# Antibody contacts along the end of a Capnocytophaga hydrolase helix

A helix that ends in a short tail poses a mixed chemical problem: greasy side chains, charges and exposed backbone lie within a few turns of one another, and a binder has to accommodate them together. The target here was such a site on an alpha/beta fold family hydrolase from Capnocytophaga canimorsus, and the binder was an antibody Fv. All structures and outcomes below came from prediction, not measurement.

Target sequence: MISIFAPVNLKFLQSYNKYTPVQEIRKLQLPILIINGTSDLQVSPADAKKMHTVASDSRLVIIENMTHVLKIANNLYENQQTYINPKYPISTELVKQITDFLTQN

Starting antibody: VH: QVQLVQSGSELKKPGASVKVSCKASEYDFLDYLVNWVKQAPGQGFEWMGWILPLFDTPTYAQGFTGRFVFSLDTSVSTAYLQISSLKAEDTATYYCANQGYSPMRYWGQGTTVTVSS VL: DVVMTQTPPSLPVNPGEPASISCRSSQSPLTSNGIILLHWYLQKPGQSPQLLIYKVSNRASGVPDRFSGSGSGTDFTLKISWVEAEDVGVYFCSQLISTTITFGGGTKLEIK

A model of the two together, with the target as the first chain:
């Protein structure tokens, strides 16, 4: 999962499930936060690192055990459960990283 | 012009509840944290915490983790502070303020809650 | 617990004179990114607070250039190069460390 933030005209991309050309993201002229989870089965950390390399002003964060739906899973069974079971909360580290990004730029 | 407009002041008895609203306009509500700040009469400020509207996720300062609930209704760009089991020490003016790239740039006008037996 | 100490608590000043307000913190608001999250607010009588200075030295939009901020480490200063009647109110420093915002106790600026 890759999220992109900007300070004044903030646009938040909660899901990077299609190619968004890095060139289009850079046109936003805004600070960019790229976040991905190591348990994301759709978008890998390698994909996030590629985007970070091209978006030189971006901040990259890789969250251990975070799934594509922004929840923590410690194995494949739990990964599947995060899509359907509401007891799985949004990652607290995700929320911390977003709030740090919003407050420290 | 960015605005945060709060609900009117309230007089309450100990043990009651109050819900203060904070309606935002002229900016994207999801892009900014909403802070809640307490100012007791004649005192300085106490930060109560903030809520991240994007994930409906509150963070409470130490001392505000019990009777205080932050919530929101994104369809009307409104944040709420609910205080239950009101005590005399809850008598204060409560402010909402946005938080983004700049710190608390825009503040609501304040809502005074008076708790009196 | 982070403690912020403002001095003086009360500051009577004649119009046209300079004023200086100190804010000292028990812990530095320096982030790992090198940004210092130390800010100044003014609460005029009967009003909500307004942002004056953010990140030590940056004036908020609409704030006159007679207001300036400086400092590093744990010691920060707000200066008014000449005081006007409209500057009356209570000045607060504030900082963000991790996920906690703390305010100074305030400095009441008054016209003598």
């Amino acid at each position: 999962m890759i999220s992109i933030f900007a300070p004044v005209n903030l646009k938040f991309l909660q899901s990077y499930n299609k190619y968004t050309p890095v060139q289009e993201i850079r046109k936003l002229q805004l600070p960019i936060l790229i976040i991905n989870g190591t348990s994301d089965l759709q978008v890998s950390p390698a994909d996030a690192k590629k985007m970070h390399t091209v978006a030189s002003d971006s901040r990259l964060v890789i969250i251990e055990n975070m799934t594509h739906v922004l929840k923590i899973a410690n194995n494949l069974y739990e990964n599947q459960q995060t899509y359907i079971n509401p007891k799985y909360p949004i990652s607290t580290e995700l929320v911390k990283q977003i709030t740090d990004f919003l407050t420290q730029n | 012009q960015v605005q945060l407009v709060q609900s009117g002041s309230e007089l309450k008895k100990p043990g009651a509840s109050v819900k203060v609203s904070c309606k935002a306009s002229e900016y994207d509500f999801l892009d900014y944290l909403v802070n809640w700040v307490k100012q007791a009469p004649g005192q300085g400020f106490e930060w109560m915490g903030w809520i991240l509207p994007l994930f409906d996720t509150p963070t409470y300062a130490q001392g505000f983790t019990g009777r205080f609930v932050f919530s929101l209704d994104t369809s009307v760009s409104t944040a709420y502070l609910q205080i239950s089991s009101l005590k005399a020490e809850d008598t204060a003016t409560y402010y909402c303020a946005n938080q983004g790239y700049s710190p608390m740039r825009y503040w609501g006008q304040g809502t005074t809650v008076t708790v009196s037996s | 617990d982070v403690v912020m100490t403002q001095t003086p608590p009360s500051l009577p000043v004649n119009p046209g004179e300079p004023a200086s307000i100190s804010c000292r913190s028990s812990q530095s608001p320096l982030t790992s990114n090198g940004i210092i999250l130390l800010h100044w607010y003014l609460q005029k009588p009967g009003q909500s607070p307004q942002l004056l200075i953010y990140k030590v030295s940056n004036r908020a939009s609409g704030v006159p250039d007679r207001f300036s901020g400086s400092g590093s480490g744990t010691d920060f200063t707000l200066k008014i190069s000449w005081v006007e009647a409209e500057d009356v109110g209570v000045y607060f420093c504030s900082q963000l460390i991790s996920t906690t915002i703390t305010f100074g106790g305030g400095t009441k600026l008054e016209i003598k």

Numbering is sequential along each chain, and residues without a heavy-chain or light-chain label belong to the target. Each candidate was built from the current lead, initially the starting antibody, and compared with it.

## The heavy-chain loops and the helix face

The first candidate combined heavy-chain D28S, Y32K, L52G and Y101L. The original residues had, respectively, grazed Leu10, grazed Pro7 and Val8, rested on Ile98, and lain against Pro7 and Asn105. Predicted affinity fell sharply. No reliable pose emerged; stripping away the leucine that covered Ile98 may have contributed, but the changes could not be separated.

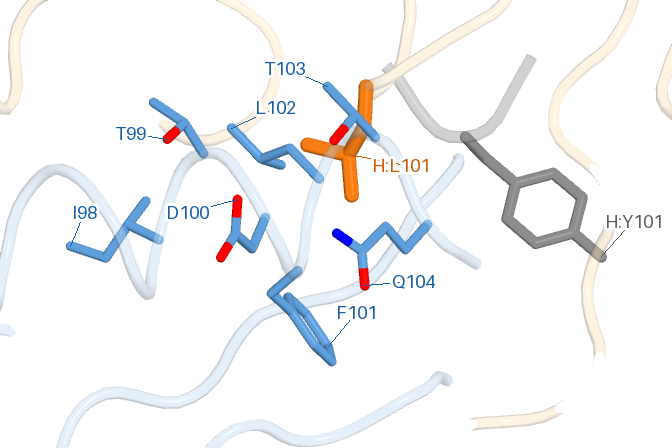
Heavy-chain Y101L laid onto the earlier pose near Phe101 to Gln104, with the old side chain gray, the new one orange and target residues blue. The close-ups each come from a single predicted structure, whose polar contacts are dashed; only those that persist from model to model count as bonds in the text.

Heavy-chain F55L replaced a ring that touched Leu70, Ile90, Leu94 and Ile98. It seemed from the model to leave affinity higher, and the candidate became the current lead. The leucine kept only Leu94 and Ile98, while heavy-chain Trp50 gained Thr99. A smaller hydrophobic group perhaps let the neighboring residues settle against the helix.

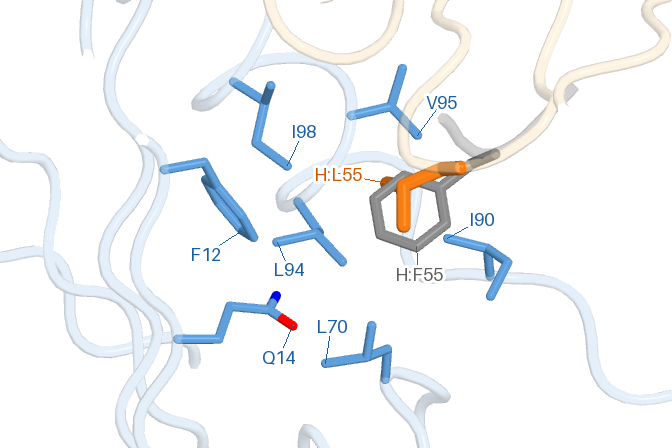
Heavy-chain F55L among Leu70, Ile90, Leu94 and Ile98.

Heavy-chain D28L, L55K and Y101H came with light-chain N33D. Heavy-chain Asp28 had no stable partner, heavy-chain Leu55 covered Leu94 and Ile98, and heavy-chain Tyr101 touched Pro7 and Asn105 and made a backbone hydrogen bond with Leu102. Light-chain Asn33 skimmed Arg59 and Gln104. The model returned severely impaired binding, with no dependable pose. Placing a charged lysine on a hydrophobic patch was one plausible cause.

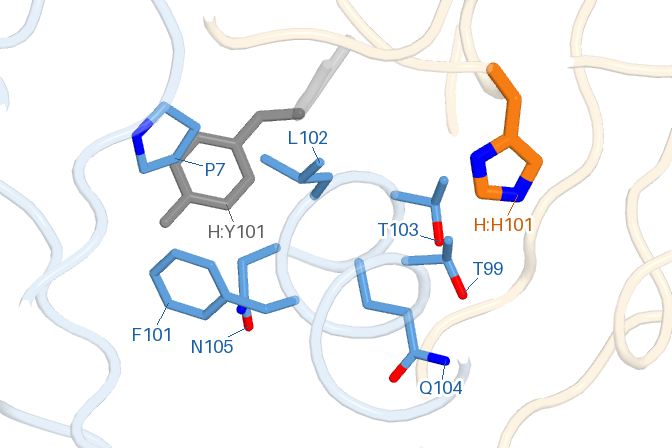
Heavy-chain Y101H superimposed on the earlier pose near Pro7, Leu102 and Asn105.

## The helix end and its polar edge

Heavy-chain D28N and S102G were paired with light-chain I35L and T99R. Neither old heavy-chain residue had a lasting contact, while light-chain Ile35 brushed Asn105 and light-chain Thr99 brushed the target's Thr99. The computed outcome was positive for binding, and all four changes were carried forward.

The glycine formed a backbone hydrogen bond with Leu102, the leucine met Gln104, and the asparagine stayed unengaged. The arginine made a salt bridge with Asp100, despite lying against the like-charged Lys96. Heavy-chain Leu33 also reached Leu102, although light-chain Lys55 lost its bond to Asn105. The new backbone bond and charge pair were likely contributors, but neither was isolated here.

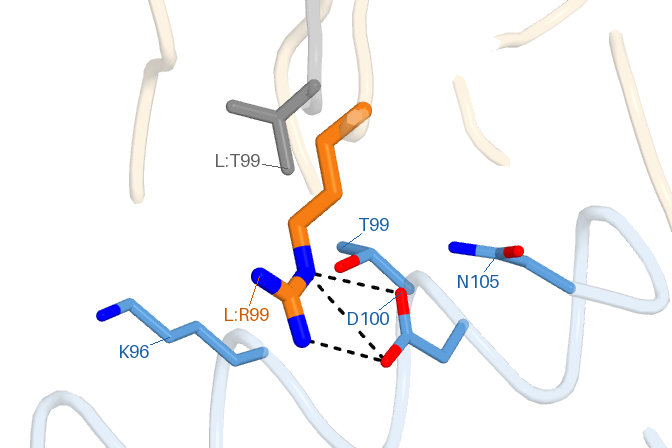
Light-chain T99R beside the target's Lys96, Thr99 and Asp100.

The next candidate carried heavy-chain L33D and W50Y with light-chain L35M and K55H. Heavy-chain Leu33 had covered Thr99 and Leu102, and heavy-chain Trp50 had covered Thr99 and Thr103. Both light-chain residues touched Gln104, the lysine with a hydrogen bond. The result was predicted to be a far looser binder, and it found no trustworthy pose. An aspartate facing Leu102 may have been costly to bury.

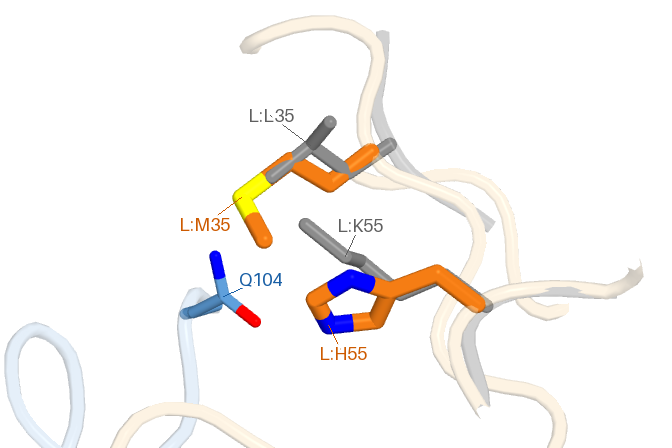
Light-chain L35M and K55H overlaid on the earlier pose beside Gln104.

Heavy-chain G102D altered only the glycine whose backbone bonded to Leu102. Modelled engagement was reduced relative to the current lead. The aspartate held no stable contact and that bond vanished, although the backbone of heavy-chain Tyr101 gained one to Gln104. Since serine had also made no contact here, glycine's small size or flexibility probably allowed the close approach.

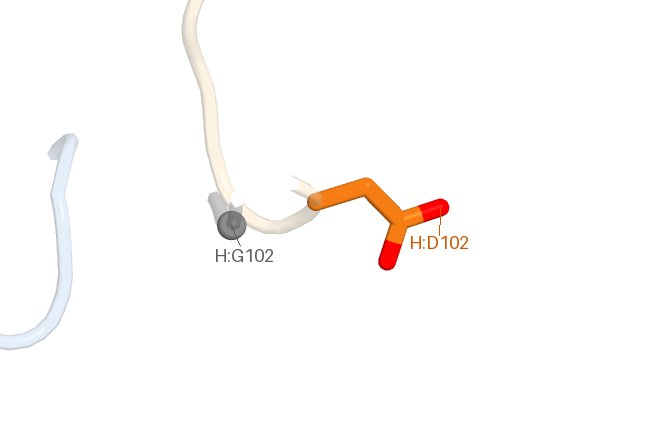
Heavy-chain G102D, with the old binder laid onto the new pose and no target residue near enough to draw.

Heavy-chain W50I and Y101R were combined with light-chain L37I and L96Y. The tryptophan had touched Thr99 and Thr103, and the tyrosine Pro7, Pro31, Phe101 and Gln104, besides bonding to the Leu102 backbone. Light-chain Leu37 had met Gln104 and Asn105, and light-chain Leu96 had met Thr103 and Asn105. Predicted affinity went down.

Heavy-chain Ile50 kept only Thr99, light-chain Ile37 kept only Gln104, and the arginine made just glancing contacts. Light-chain Tyr96 gained a hydrogen bond to Asp100, which apparently did not offset the packing lost elsewhere.

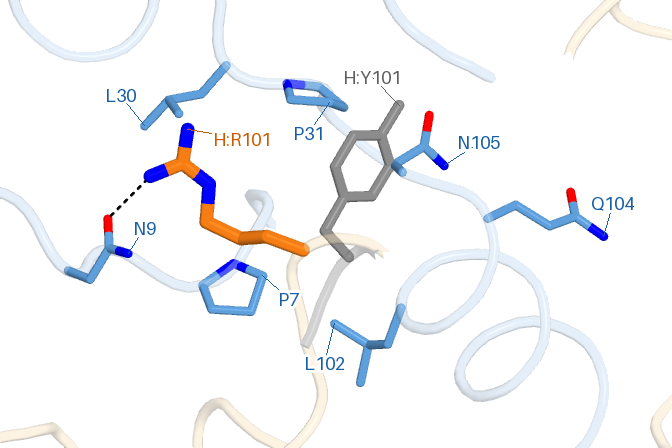
Heavy-chain Y101R near Pro7, Pro31, Leu102 and Gln104.

## The Ile90 patch and the target's N-terminal stretch

Heavy-chain L55V and T57V replaced a leucine that by then touched Ile90, Leu94 and Val95, and a threonine that touched Val95. The pair appeared to raise modelled affinity, and both changes entered the current lead. Both valines contacted Ile90, heavy-chain Val57 retained Val95, and heavy-chain Leu52 gained Val95. Exchanging threonine's hydroxyl for a methyl plausibly suited this nonpolar patch, though the credit belonged to the pair.

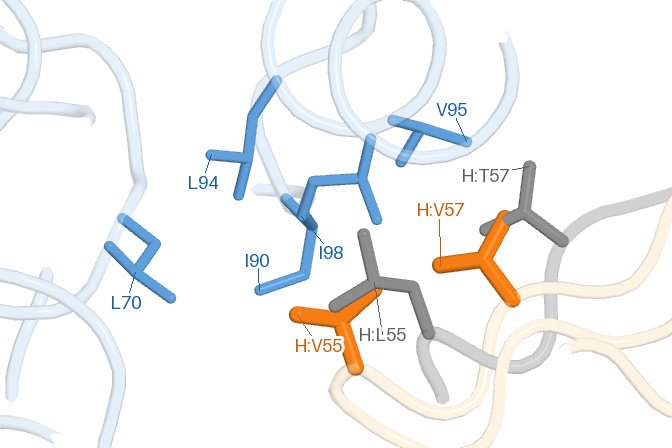
Heavy-chain L55V and T57V beside Ile90, Leu94 and Val95.

Heavy-chain D31Q and Y101R replaced an aspartate resting on Phe12 and a tyrosine that touched Pro31, Phe101 and Gln104 and bonded to the Leu102 backbone. The model gave essentially unaltered binding, so the current lead stayed. The glutamine lay along Val8 to Leu10, hydrogen-bonding to the Val8 backbone, and the arginine moved to Ala6 and Pro7. Gains and losses may have cancelled, or these side chains may have mattered little.

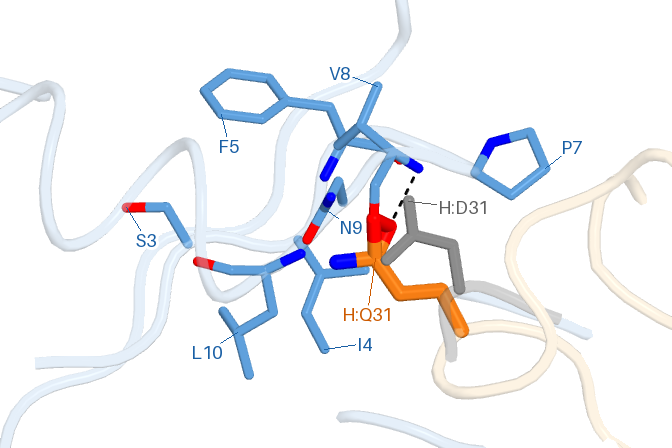
Heavy-chain D31Q near Val8, Asn9 and Leu10.

## The helix face and the tail

Heavy-chain L33K changed just the leucine lying against Leu102. The computed outcome was strongly negative for binding, and no credible pose remained. Together with the earlier aspartate candidate, this suggested that the spot needed hydrophobic cover and tolerated neither charge.

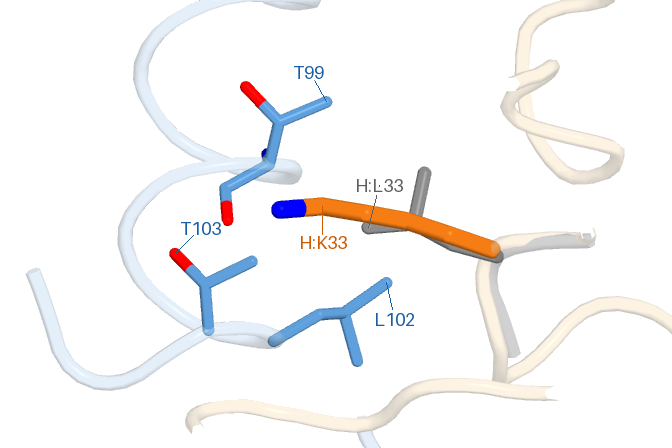
Heavy-chain L33K placed on the earlier pose near Thr99, Leu102 and Thr103.

Heavy-chain L52I and L54T came with light-chain N33V and R99L. Heavy-chain Leu52 had covered Val95 and Ile98, and heavy-chain Leu54 had skimmed Phe12 and Ile98. Light-chain Asn33 had grazed Gln104 and Asn105, and light-chain Arg99 had paired with Asp100. This candidate was expected to bind more loosely than the current lead. The isoleucine shifted to Thr99, the other three barely reached the target, and heavy-chain Val55 lost Ile90. Both the lost salt bridge and the displaced packing could have counted.

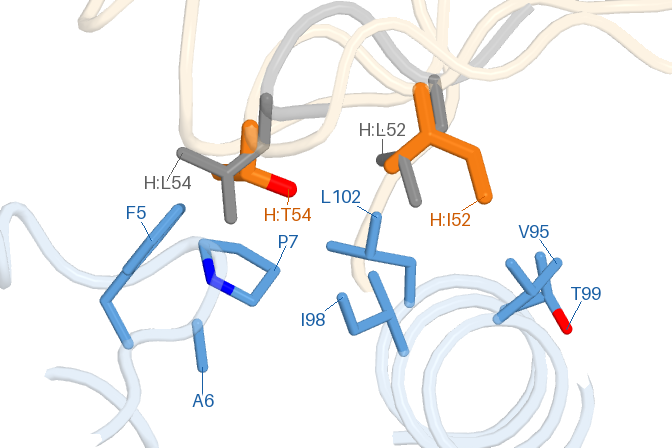
Heavy-chain L52I and L54T near Val95, Ile98 and Thr99.

Heavy-chain E26M, L52F and V55L were joined by light-chain L37H. The glutamate had no steady partner, heavy-chain Leu52 touched Val95 and Ile98, the valine touched Ile90, and light-chain Leu37 touched Gln104 and Asn105. Predicted engagement was greatly reduced.

The pose shifted: the phenylalanine lay on Ile98, Thr99 and Leu102, the new leucine on Leu94 and Val95, and the histidine bonded to the backbone of Thr103 and Gln104. The methionine stayed unengaged. Heavy-chain Leu33 lost Leu102 and heavy-chain Val57 lost Ile90, so extra bulk may have pushed the antibody out of register.

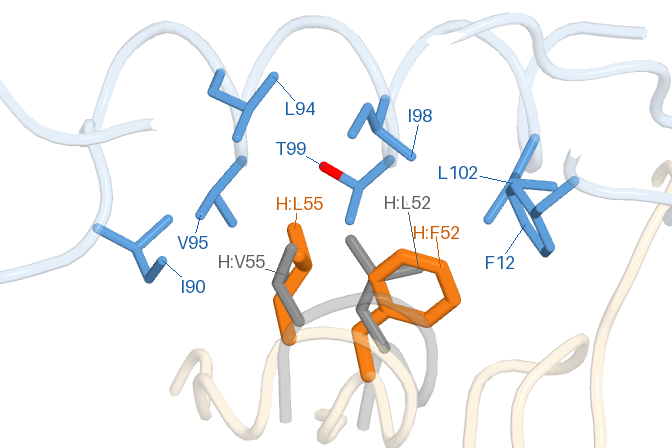
Heavy-chain L52F and V55L among Leu94, Val95, Ile98 and Leu102.

## The rim beside Phe12 and Pro31

Heavy-chain D31Q was tried alone, replacing the aspartate on Phe12. Predicted affinity stayed about level, and the change was not kept. This time the glutamine touched Ile4, and its shifting partners suggested a peripheral position with no fixed role.

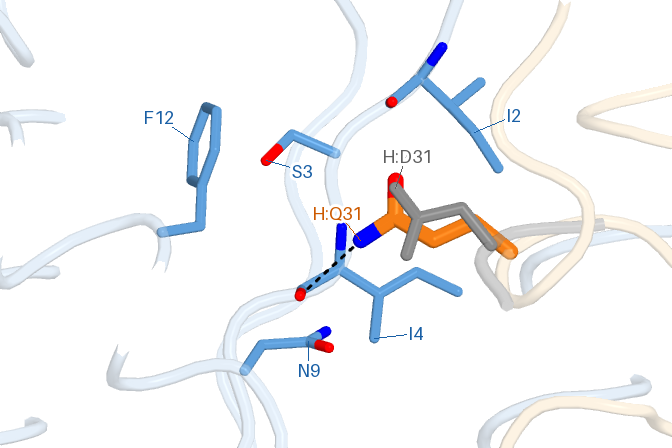
Heavy-chain D31Q near Ile4, Asn9 and Phe12.

Heavy-chain Y101G removed the ring that touched Pro31, Phe101 and Gln104. It seemed to leave computed affinity roughly where it was, and the current lead stood. The glycine preserved the backbone bond with Leu102, and heavy-chain Leu33 regained Thr99. The ring was apparently dispensable. Even the backbone bond may not have been essential, since the earlier candidate with heavy-chain D31Q and Y101R had held level without it.

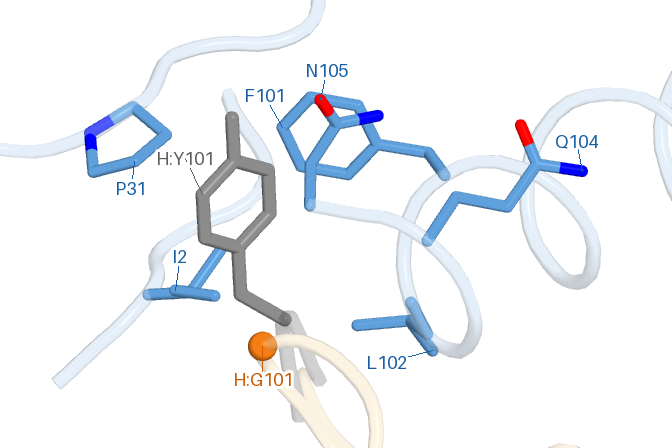
Heavy-chain Y101G near Pro31, Phe101, Leu102 and Gln104.

## Both ends of the helix

Heavy-chain D31N and V57T were combined with light-chain L96A and R99N. The aspartate had touched Phe12, the valine Ile90 and Val95, and the leucine Thr103 and Asn105, while the arginine paired with Asp100. The model indicated impaired binding. Heavy-chain Asn31 moved to Ile4, the threonine lost Ile90, and the alanine made no steady contact. Light-chain Asn99 hydrogen-bonded to Thr99, Asp100 and Thr103, which apparently could not make up for the missing charge pair and packing.

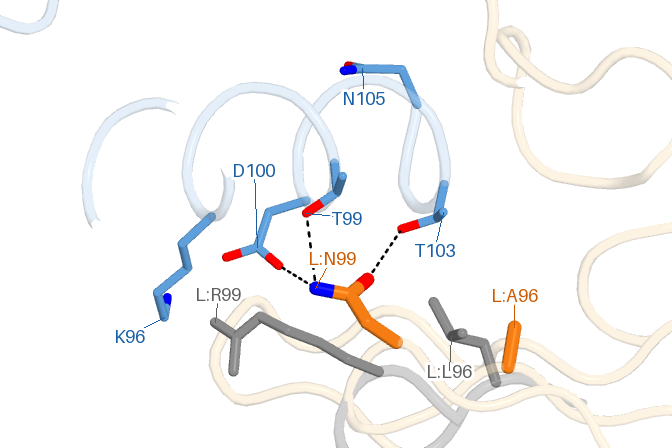
Light-chain R99N and L96A near Asp100, Thr103 and Asn105.

Heavy-chain D31N, V57A and Y101F came with light-chain L37R. The old residues had touched, in order, Phe12; Ile90 and Val95; Pro31, Phe101 and Gln104; and Gln104 and Asn105. The computed result was heavily negative for binding. The asparagine only grazed the target, the alanine lost Ile90, and the arginine lost Asn105. The phenylalanine kept its backbone bond with Leu102, but heavy-chain Gly102 did not. Several small losses may have compounded.

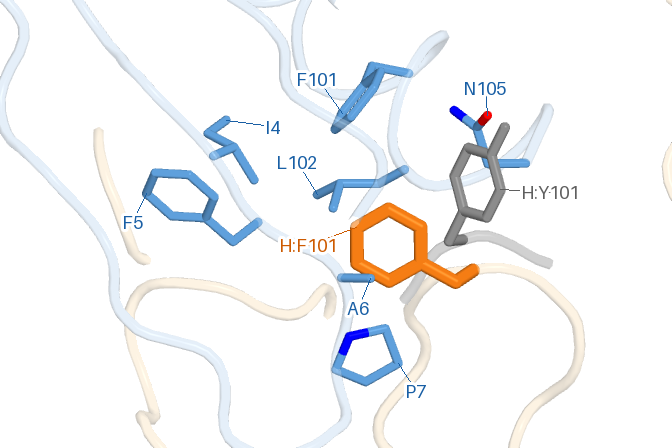
Heavy-chain Y101F near Phe101, Leu102 and Asn105.

Light-chain L37H and K55V replaced the leucine against Gln104 and Asn105 and the lysine that hydrogen-bonded to Gln104. The candidate was modelled as a much looser binder than the current lead. The histidine again bonded to the backbone of Thr103 and Gln104, while the valine lost touch with the target. Giving up leucine's packing and lysine's polar contact probably outweighed the new bonds.

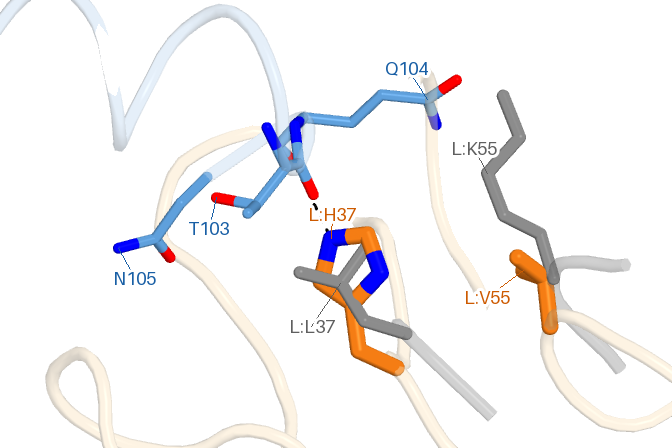
Light-chain L37H and K55V beside Thr103, Gln104 and Asn105.

Heavy-chain L52W enlarged the residue covering Val95 and Ile98. Predicted engagement dropped steeply. The tryptophan kept only Ile98, and heavy-chain Val57 lost Ile90. Those losses hardly explained so large a fall, but the ring may have been too big for a spot where smaller and differently branched residues had also appeared in weaker-ranked candidates.

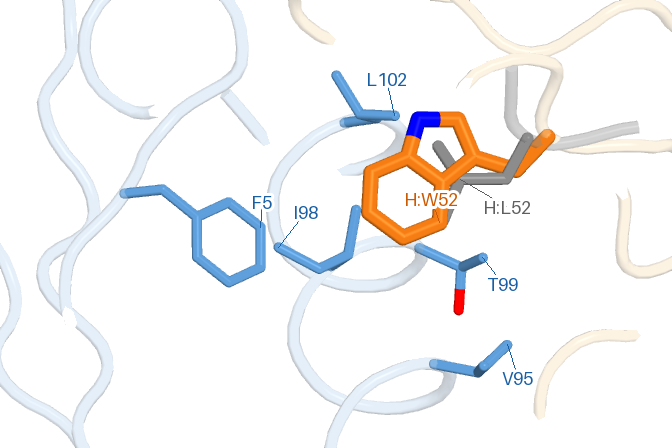
Heavy-chain L52W near Val95, Ile98 and Leu102.

## What the predictions favored

The best design carried heavy-chain D28N, F55V, T57V and S102G with light-chain I35L and T99R. Its predicted binding was far better than that of the starting antibody, although its modelled interface was only moderately confident.

Final antibody: VH: QVQLVQSGSELKKPGASVKVSCKASEYNFLDYLVNWVKQAPGQGFEWMGWILPLVDVPTYAQGFTGRFVFSLDTSVSTAYLQISSLKAEDTATYYCANQGYGPMRYWGQGTTVTVSS VL: DVVMTQTPPSLPVNPGEPASISCRSSQSPLTSNGLILLHWYLQKPGQSPQLLIYKVSNRASGVPDRFSGSGSGTDFTLKISWVEAEDVGVYFCSQLISRTITFGGGTKLEIK

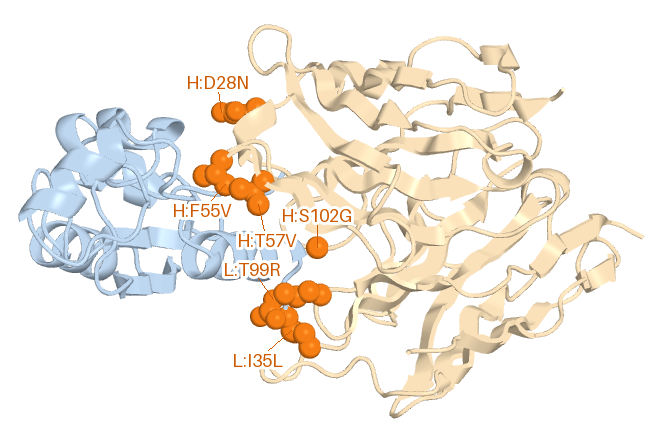
The whole final complex, with the target pale blue, the binder pale orange and the side chains that differ from the start as orange spheres.

The predictions favored closely fitted aliphatic cover on the hydrophobic face: heavy-chain Leu33 on Leu102, heavy-chain Leu52 on Val95 and Ile98, and valines at heavy-chain 55 and 57 around Ile90. At the helix end they favored glycine at heavy-chain 102 for a backbone bond with Leu102, while the side chains at heavy-chain 31 and 101 appeared adaptable.

With support only from combined changes, they also favored heavy-chain Trp50 over Thr99 and Thr103, light-chain Arg99 opposite Asp100, leucines at light-chain 37 and 96 against the tail, and light-chain Lys55 bonding to Gln104. They disfavored charge on the hydrophobic face, aromatic bulk at heavy-chain 52, aspartate at heavy-chain 102, and new hydrogen bonds obtained at the cost of existing packing.